# Fitting an antibody to the toxin ParE3

This site on ParE3, a toxin from Caulobacter vibrioides, posed a mixed chemical problem: an antibody had to accommodate closely spaced arginines, exposed strand backbone, and helices bearing both oily and acidic side chains. All structures and outcomes were computed predictions, with nothing measured in a laboratory.

Target: MGRVIRTRPVSGDLDRVFRDVCENNGVKVASAQLNRIESVFHRLSAFPRLGRDRSDLRPGLRTFSVKPWQVLYRLNGEDVVILRILDGRMNLAAQLGKKT

Starting antibody Fv: VH: EVQLVQSGAEVKKPGSSVKVSCKASGYTFILYYIHWVRQAPGQGLEWIGEILPLLGIAKYNQKFKDRATLTVDKSTSTAYMELSSLRSEDTAVYYCARSKMFSGDFEFRVWGQGTLVTVSS VL: DIQMTQSPSSVSASVGDRVTITCKASQSIDKYLAWYQQKPGKSPKLLIYKADNLESGVPSRFSDSGSGTDFTLTISSLQPEDFATYFCQQDYISFLTFGGGTKVEIK

Predicted starting complex, target first:
């Protein structure tokens, strides 16, 4: 069972998630959604191939749905590297094509 | 004014545990990571781990994961670092530092004053 | 983990000298590098973040260049208050690491 490694862009993504949910539903609901996302990170560390293979978008890319978001990640040995958390209601190809 | 104020110096025997506190003020405690960093005498900085008070979720440097425990008390805006099974090489100044998890500043701009922990037989 | 290799470990310099300190990451960290200054008995102080952003209140004689794996902190004209130890730090991944430090001493 490897580690869950977050990259710096994930901090901004989590900020967006928290702000969006908090604005519409309050702090308690926003915290619960962050907990849901963190529990997905734990599941991915135990079962790294659980997410859908999306090598069609980028080599080695995998995605896992935690509605309404998608967790984008890749594997590095036993470790799971979380790359982005994006709105799953939007076109992932377009979101990944944007300059970071 | 943003401040992190740490508990006082500790002298410990090998095999015991130490718990260092870090009381935060002047900001929204739950929205910032609290990190713990130590510095042995004459040595560099070593990251121990981080905790996000919002979720209570901690992550650790692999070196410390079996001996360190990071916790928070939201009601007092205080973070704690406990290190068990102390050895002489754990003698160091222990710092807390904050970083903003969400948008904004992610670097350690605010540090506690440091807590000297001396482990002597 | 990402190892940060900092050099030199120490440098002797005079007031007015140009001082350069290098930091090399074991893998690309993009621009997610910070520099800290630490004086004896004091907590570290942030100088530079995201490789090329000068922290508020830090003199303009401090600068950084680089991205990816190789970074250089430059003090263009050393002042008496700049004698200290300097550390780089990566914050690209959630397991943070520091360079070994560079002590800048009076010649």
């Amino acid at each position: 069972m490897g580690r869950v490694i977050r990259t710096r862009p994930v901090s901004g993504d989590l900020d967006r998630v928290f702000r969006d949910v908090c604005e519409n539903n309050g702090v308690k609901v926003a915290s619960a959604q962050l907990n849901r996302i963190e529990s997905v990170f734990h599941r991915l560390s135990a079962f790294p191939r659980l997410g859908r293979d999306r090598s069609d978008l980028r080599p080695g890319l995998r995605t896992f749905s935690v509605k309404p978001w998608q967790v984008l990640y890749r594997l590095n040995g036993e470790d799971v590297v979380i790359l982005r958390i994006l709105d799953g209601r939007m076109n992932l190809a377009a979101q990944l094509g944007k300059k970071t | 004014e943003v401040q992190l104020v740490q508990s006082g110096a500790e002298v410990k025997k090998p095999g015991s545990s130490v718990k260092v506190s870090c009381k935060a003020s002047g900001y929204t405690f739950i929205l910032y990571y609290i990190h713990w960093v130590r510095q042995a005498p004459g040595q560099g900085l070593e990251w121990i781990g981080e905790i996000l008070p919002l979720l209570g979720i901690a992550k650790y440097n692999q070196k410390f994961k079996d001996r360190a425990t990071l916790t928070v008390d939201k009601s007092t805006s205080t973070a704690y670092m406990e290190l068990s099974s102390l050895r002489s090489e754990d003698t160091a100044v222990y710092y807390c530092a904050r970083s903003k998890m969400f948008s904004g500043d992610f670097e350690f701009r605010v540090w506690g004053q440091g807590t000297l922990v001396t482990v002597s037989s | 983990d990402i190892q940060m290799t900092q050099s030199p470990s120490s440098v002797s310099a005079s007031v007015g000298d140009r001082v350069t300190i290098t930091c090399k990451a074991s893998q690309s960290i993009d621009k997610y590098l910070a520099w800290y200054q630490q004086k004896p008995g004091k907590s570290p102080k942030l100088l530079i973040y995201k490789a090329d952003n000068l922290e508020s209140g830090v003199p303009s004689r401090f600068s950084d260049s680089g991205s990816g794996t190789d970074f250089t902190l430059t003090i263009s004209s050393l002042q008496p208050e700049d004698f200290a130890t300097y550390f780089c730090q990566q914050d690209y991944i959630s397991f943070l690491t520091f360079g070994g430090g560079t002590k800048v001493e009076i010649k």

Antibody residues are marked HC (heavy chain) or LC (light chain) and numbered sequentially along each chain; unmarked residues belong to ParE3. Each variant was built from and compared with the best design so far, the parent sequence.

## Variant 1: HC Y to E at position 33, HC F to N at 102, LC D to W at 91

HC Y33 hydrogen-bonded to R6, HC F102 lay against L14, D15 and F18, and LC D91 formed a salt bridge with R8. With these substitutions, predicted affinity was far lower. HC E33 paired with R6, but HC N102 abandoned L14 and F18, and LC W91 could not balance R8's charge. Either loss may have contributed.

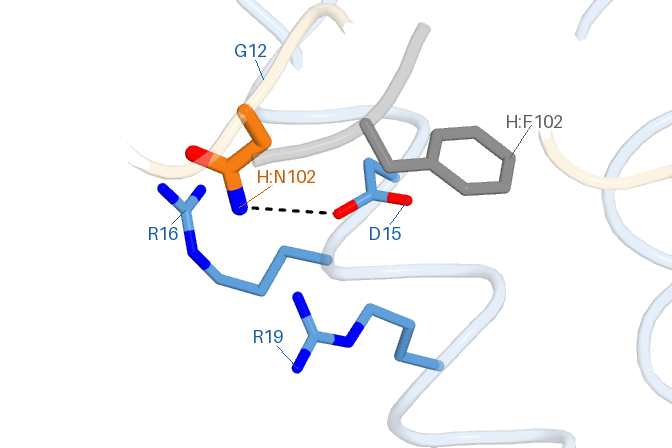
HC F to N at position 102 near G12, D15, R16 and R19, with the overlaid old side chain gray, the new orange and the target blue. Only one of the repeated predictions is pictured each time, with dashes for its possible hydrogen bonds; the discussion ignores those that don't recur across predictions.

## Variant 2: HC F to Y at position 106, LC S to D at 94, LC F to P at 95

HC F106 touched R8 and S11, LC S94 hydrogen-bonded to R6's backbone, and LC F95 covered R3 and I5. Computed binding went down sharply. No reliable arrangement of the complex emerged, so contacts could not explain why.

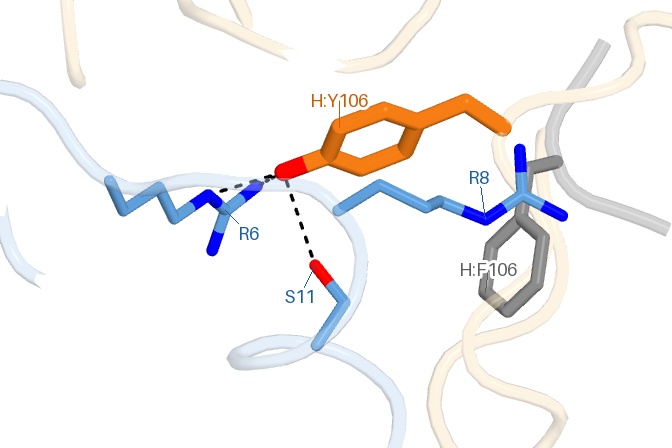
HC F to Y at position 106, with R6, R8 and S11.

## Variant 3: HC Y to D at position 33, LC Y to Q at 92

HC Y33 bonded to R6, while LC Y92 touched T7 and shared a backbone hydrogen bond with R8. Predicted affinity hardly changed, and the parent sequence stayed. HC D33 made no lasting contact, but LC Q92 kept the backbone bond. Neither ring appeared essential.

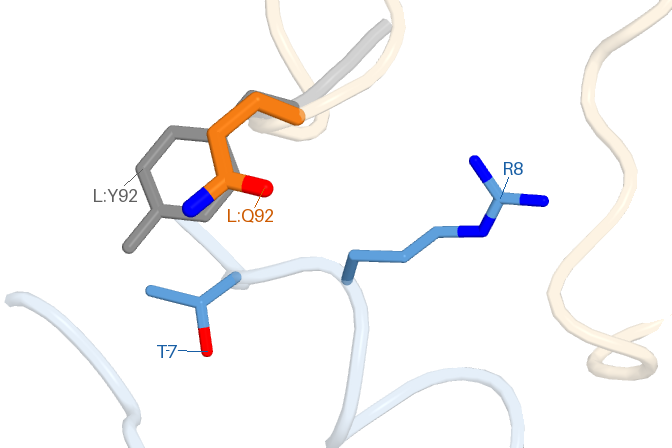
LC Y to Q at position 92, with T7 and R8.

## Variant 4: HC F to Y at position 106, LC S to D at 94

HC F106 rested against R8 and S11, and LC S94 held R6's backbone. This was a better predicted binder and became the parent sequence. HC Y106 still touched R8, while LC D94 kept the backbone bonds and added a salt bridge to R6, a plausible source of the gain. Variant 2 differed only by LC P95, which tied its decline to proline.

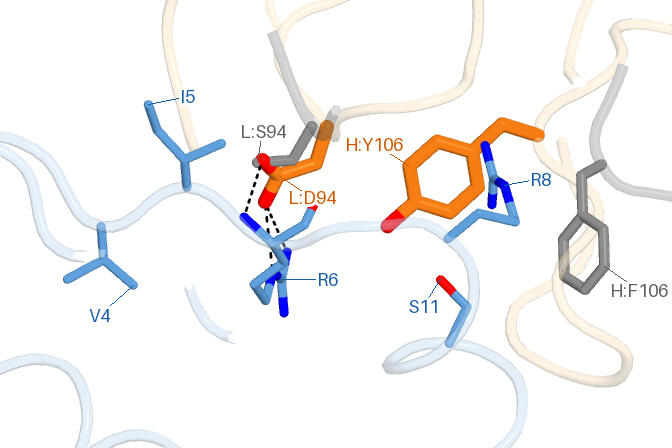
LC S to D at position 94 and HC F to Y at 106, with R6, R8 and S11.

## Variant 5: HC G to E at position 104, LC F to Y at 95

HC G104 bonded to R8 through its backbone, and LC F95 lay over R3 and I5. Computed binding went up, and both substitutions were carried forward. HC E104 settled against R8, LC Y95 preserved the ring's contacts, and LC Y32 reached P9. Replacing flexible glycine may have steadied the loop, though neither substitution was tested alone.

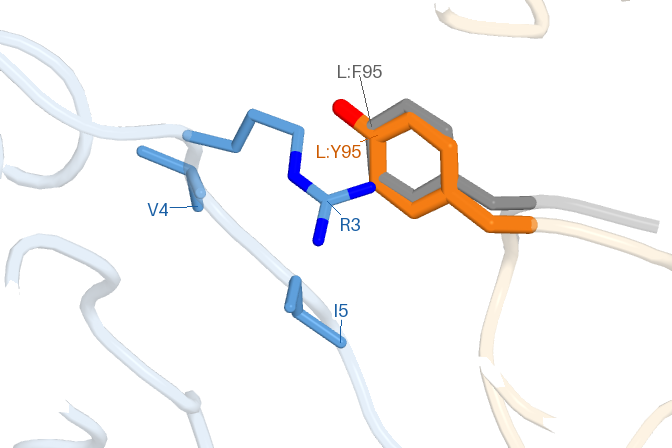
LC F to Y at position 95, with R3, V4 and I5.

## Variant 6: HC K to Y at position 59, HC F to M at 102

HC K59 bonded to V4's backbone, close to the similarly charged R6; HC F102 touched L14, D15, F18 and L34. The variant was a poorer predicted binder. HC Y59 bonded to E38 and HC M102 kept the same neighbours, but HC L54 and HC L55 lost F18 and L34. Looser hydrophobic packing perhaps outweighed the relief from repulsion.

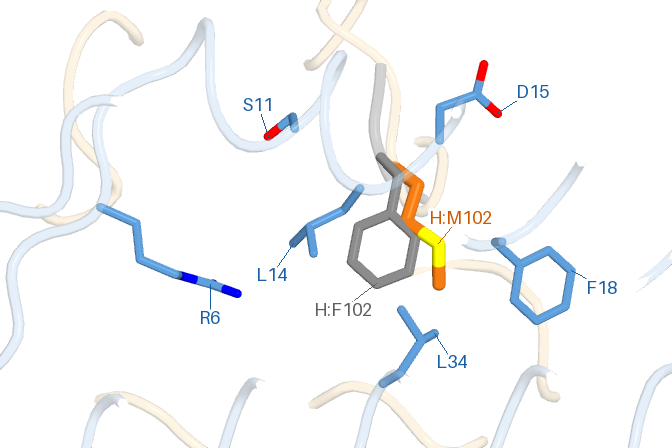
HC F to M at position 102, with L14, D15, F18 and L34.

## Variant 7: HC E to D at position 104, LC D to N at 91

HC E104 leaned on R8, which also bonded to LC D91's backbone. Computed binding held level, and neither substitution was kept. Both contacts survived, and HC D104 paired with the target's K99. These conservative replacements apparently preserved enough of R8's surroundings.

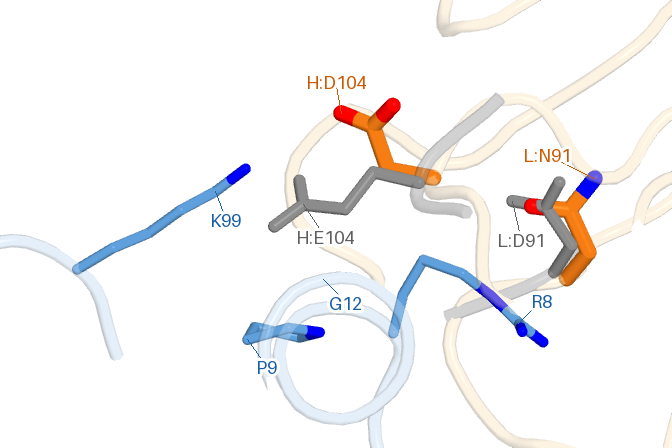
HC E to D at position 104 and LC D to N at 91, with R8, P9 and K99.

## Variant 8: HC I to T at position 57, HC S to T at 99, HC E to S at 104

HC I57 touched E38, HC E104 touched R8, and HC S99 had no stable target partner. Predicted affinity was similar, leaving the parent sequence in place. HC T57 only grazed E38, and neither HC T99 nor HC S104 engaged the target steadily, suggesting that HC position 104 did not require a charge.

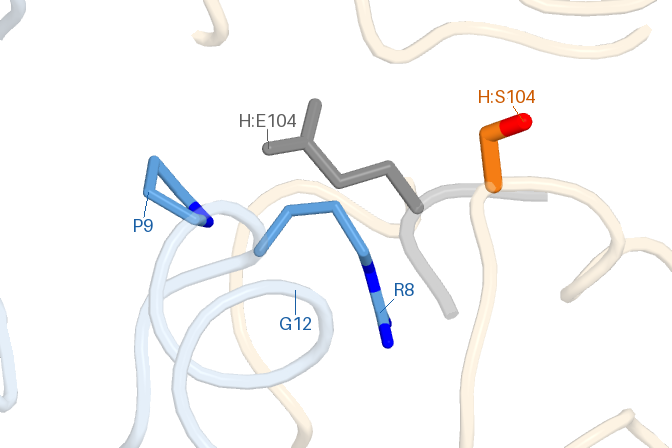
HC E to S at position 104, with R8, P9 and G12.

## Variant 9: HC I to H at position 57, LC I to Q at 93

HC I57 sat against E38, and LC I93 against I5. The result was a comparable predicted binder and was not retained. HC H57 hydrogen-bonded to N35 and E38, while LC Q93 still touched I5. Both positions seemed to tolerate polar side chains.

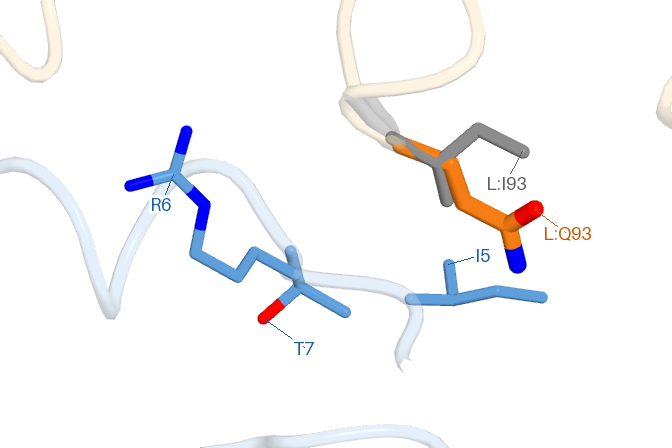
LC I to Q at position 93, with I5, R6 and T7.

## Variant 10: HC Y to F at position 106, LC Y to P at 95

HC Y106 contacted R8, and LC Y95 covered R3 and I5. Predicted affinity was much lower. LC P95 scarcely reached R3, and neighbouring LC D94 lost its bonds to R6's backbone. Proline probably both removed packing surface and distorted the loop.

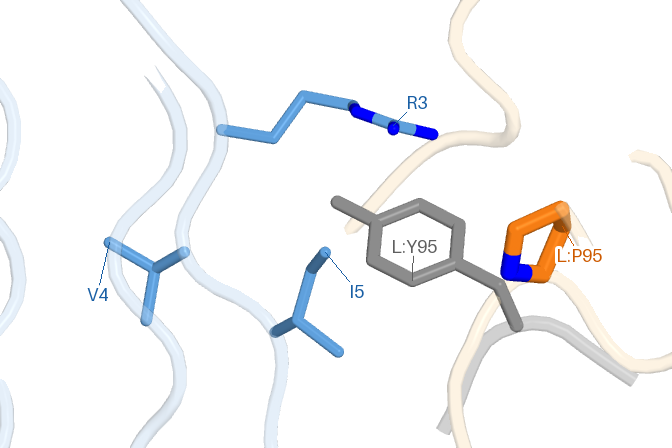
LC Y to P at position 95, with R3, V4 and I5.

## Variant 11: LC D to N at position 91, LC Y to P at 95

LC D91's backbone bonded to R8, while LC Y95 rested on R3 and I5. Computed binding went down steeply. LC N91 kept its bond, but LC P95 only brushed R3, and HC Y33 lost R6. Since variant 7 had tolerated the asparagine, proline was the likelier cause.

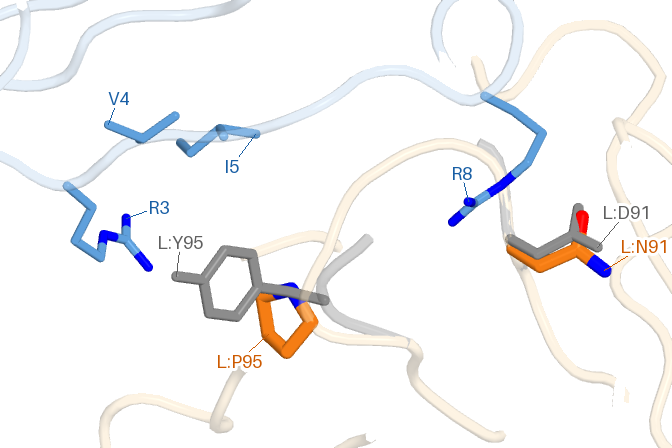
LC Y to P at position 95 and LC D to N at 91, with R3, I5 and R8.

## Variant 12: HC Y to F at position 106, LC N to S at 53, LC E to Q at 55

HC Y106 touched R8; LC N53 and LC E55 had no persistent target contacts. Predicted affinity was slightly higher, making this the parent sequence. HC F106 stayed against R8, and LC D91 regained a salt bridge to that arginine. The small benefit may have been indirect and could not be assigned to one substitution.

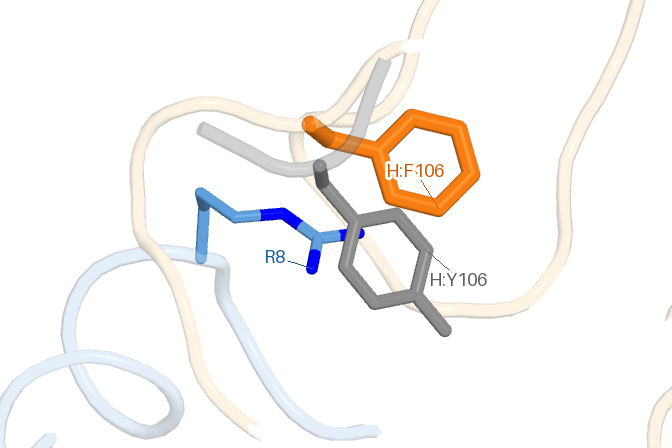
HC Y to F at position 106, with R8.

## Variant 13: HC E to G at position 104, LC D to S at 94

HC E104 lay against R8 and P9, and LC D94 held R6 by both charge and backbone. This was a far poorer predicted binder. LC S94 kept the backbone bonds without the salt bridge, and HC G104 offered R8 only a backbone bond. Although other acids paired with R8, a looser loop and weaker attraction to R6 plausibly dominated.

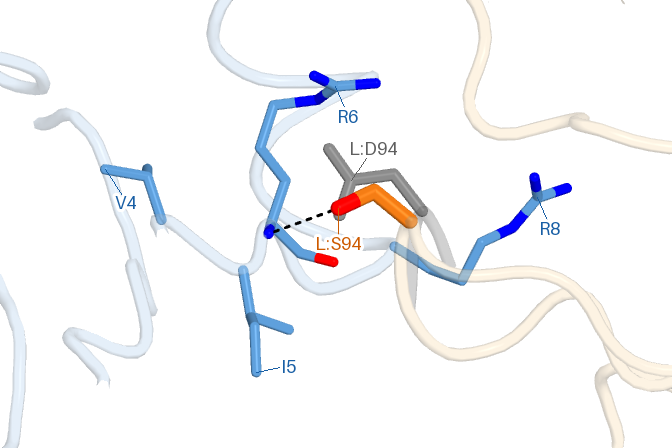
LC D to S at position 94, with V4, I5, R6 and R8.

## Variant 14: LC D to W at position 91, LC Y to Q at 92, LC Y to D at 95

LC D91 paired with R8, LC Y92 touched T7, and LC Y95 covered R3 and I5. Computed binding went far down. LC W91 met R8 without a salt bridge, LC Q92 left T7, LC D95 hardly reached R3, and HC E50 lost R6. An acid seemed a poor replacement for the ring at LC position 95, though all three substitutions could have contributed.

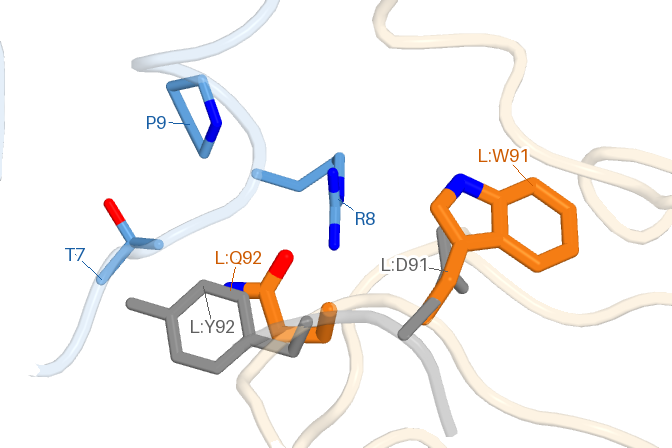
LC Y to Q at position 92 and LC D to W at 91, with T7, R8 and P9.

## Variant 15: HC K to Y at position 59, HC E to G at 104

HC K59 bonded to V4's backbone, and HC E104 touched R8 and P9. Predicted affinity was far lower. HC Y59 contacted V4, R6 and E38, but HC G104 and LC Y32 both lost P9. Because serine had been tolerated at HC position 104, glycine's flexibility was a likelier problem than its missing charge. HC Y59, also present in variant 6, may have added to the decline.

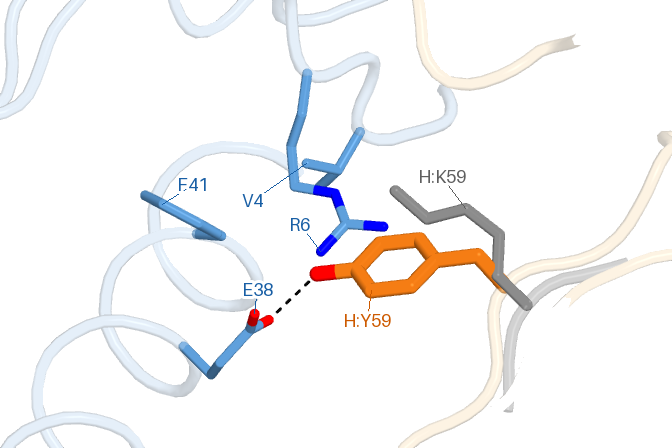
HC K to Y at position 59, with V4, R6, E38 and F41.

## The final design

Variant 12 was the best overall, a far better predicted binder than the start. It carried HC G to E at position 104, and LC N to S at 53, E to Q at 55, S to D at 94 and F to Y at 95.

Final sequence: VH: EVQLVQSGAEVKKPGSSVKVSCKASGYTFILYYIHWVRQAPGQGLEWIGEILPLLGIAKYNQKFKDRATLTVDKSTSTAYMELSSLRSEDTAVYYCARSKMFSEDFEFRVWGQGTLVTVSS VL: DIQMTQSPSSVSASVGDRVTITCKASQSIDKYLAWYQQKPGKSPKLLIYKADSLQSGVPSRFSDSGSGTDFTLTISSLQPEDFATYFCQQDYIDYLTFGGGTKVEIK

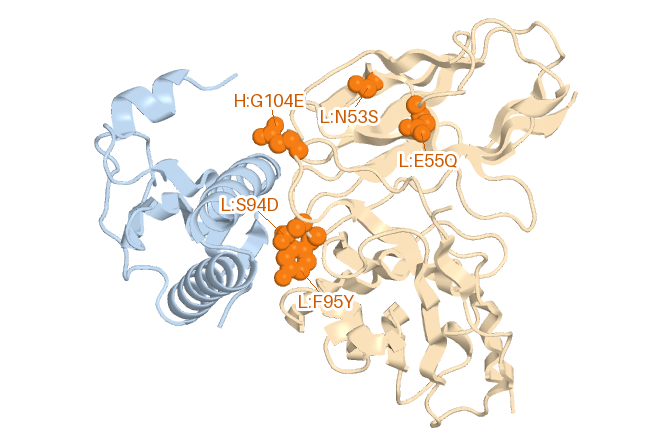
The final complex, with ParE3 pale blue, the antibody pale orange and side chains differing from the start as orange spheres.

## What ParE3 wanted from a binder

The predictions favored acids facing the arginines: LC D94 and HC E50 at R6, and LC D91 at R8, where asparagine was also tolerated. They favored an aromatic ring at LC position 95 over R3 and I5, beside intact backbone bonds from LC positions 92 and 94. The best design also kept hydrophobic HC L54, HC L55 and HC F102 against the helices. HC position 104 accepted glutamate, aspartate or serine, and HC position 106 phenylalanine or tyrosine.

The clearest thing to avoid was proline at LC position 95, followed by glycine at HC position 104. LC W91, LC D95, HC Y59 and replacements of HC F102 appeared only in poorer predicted binders, though always alongside other substitutions.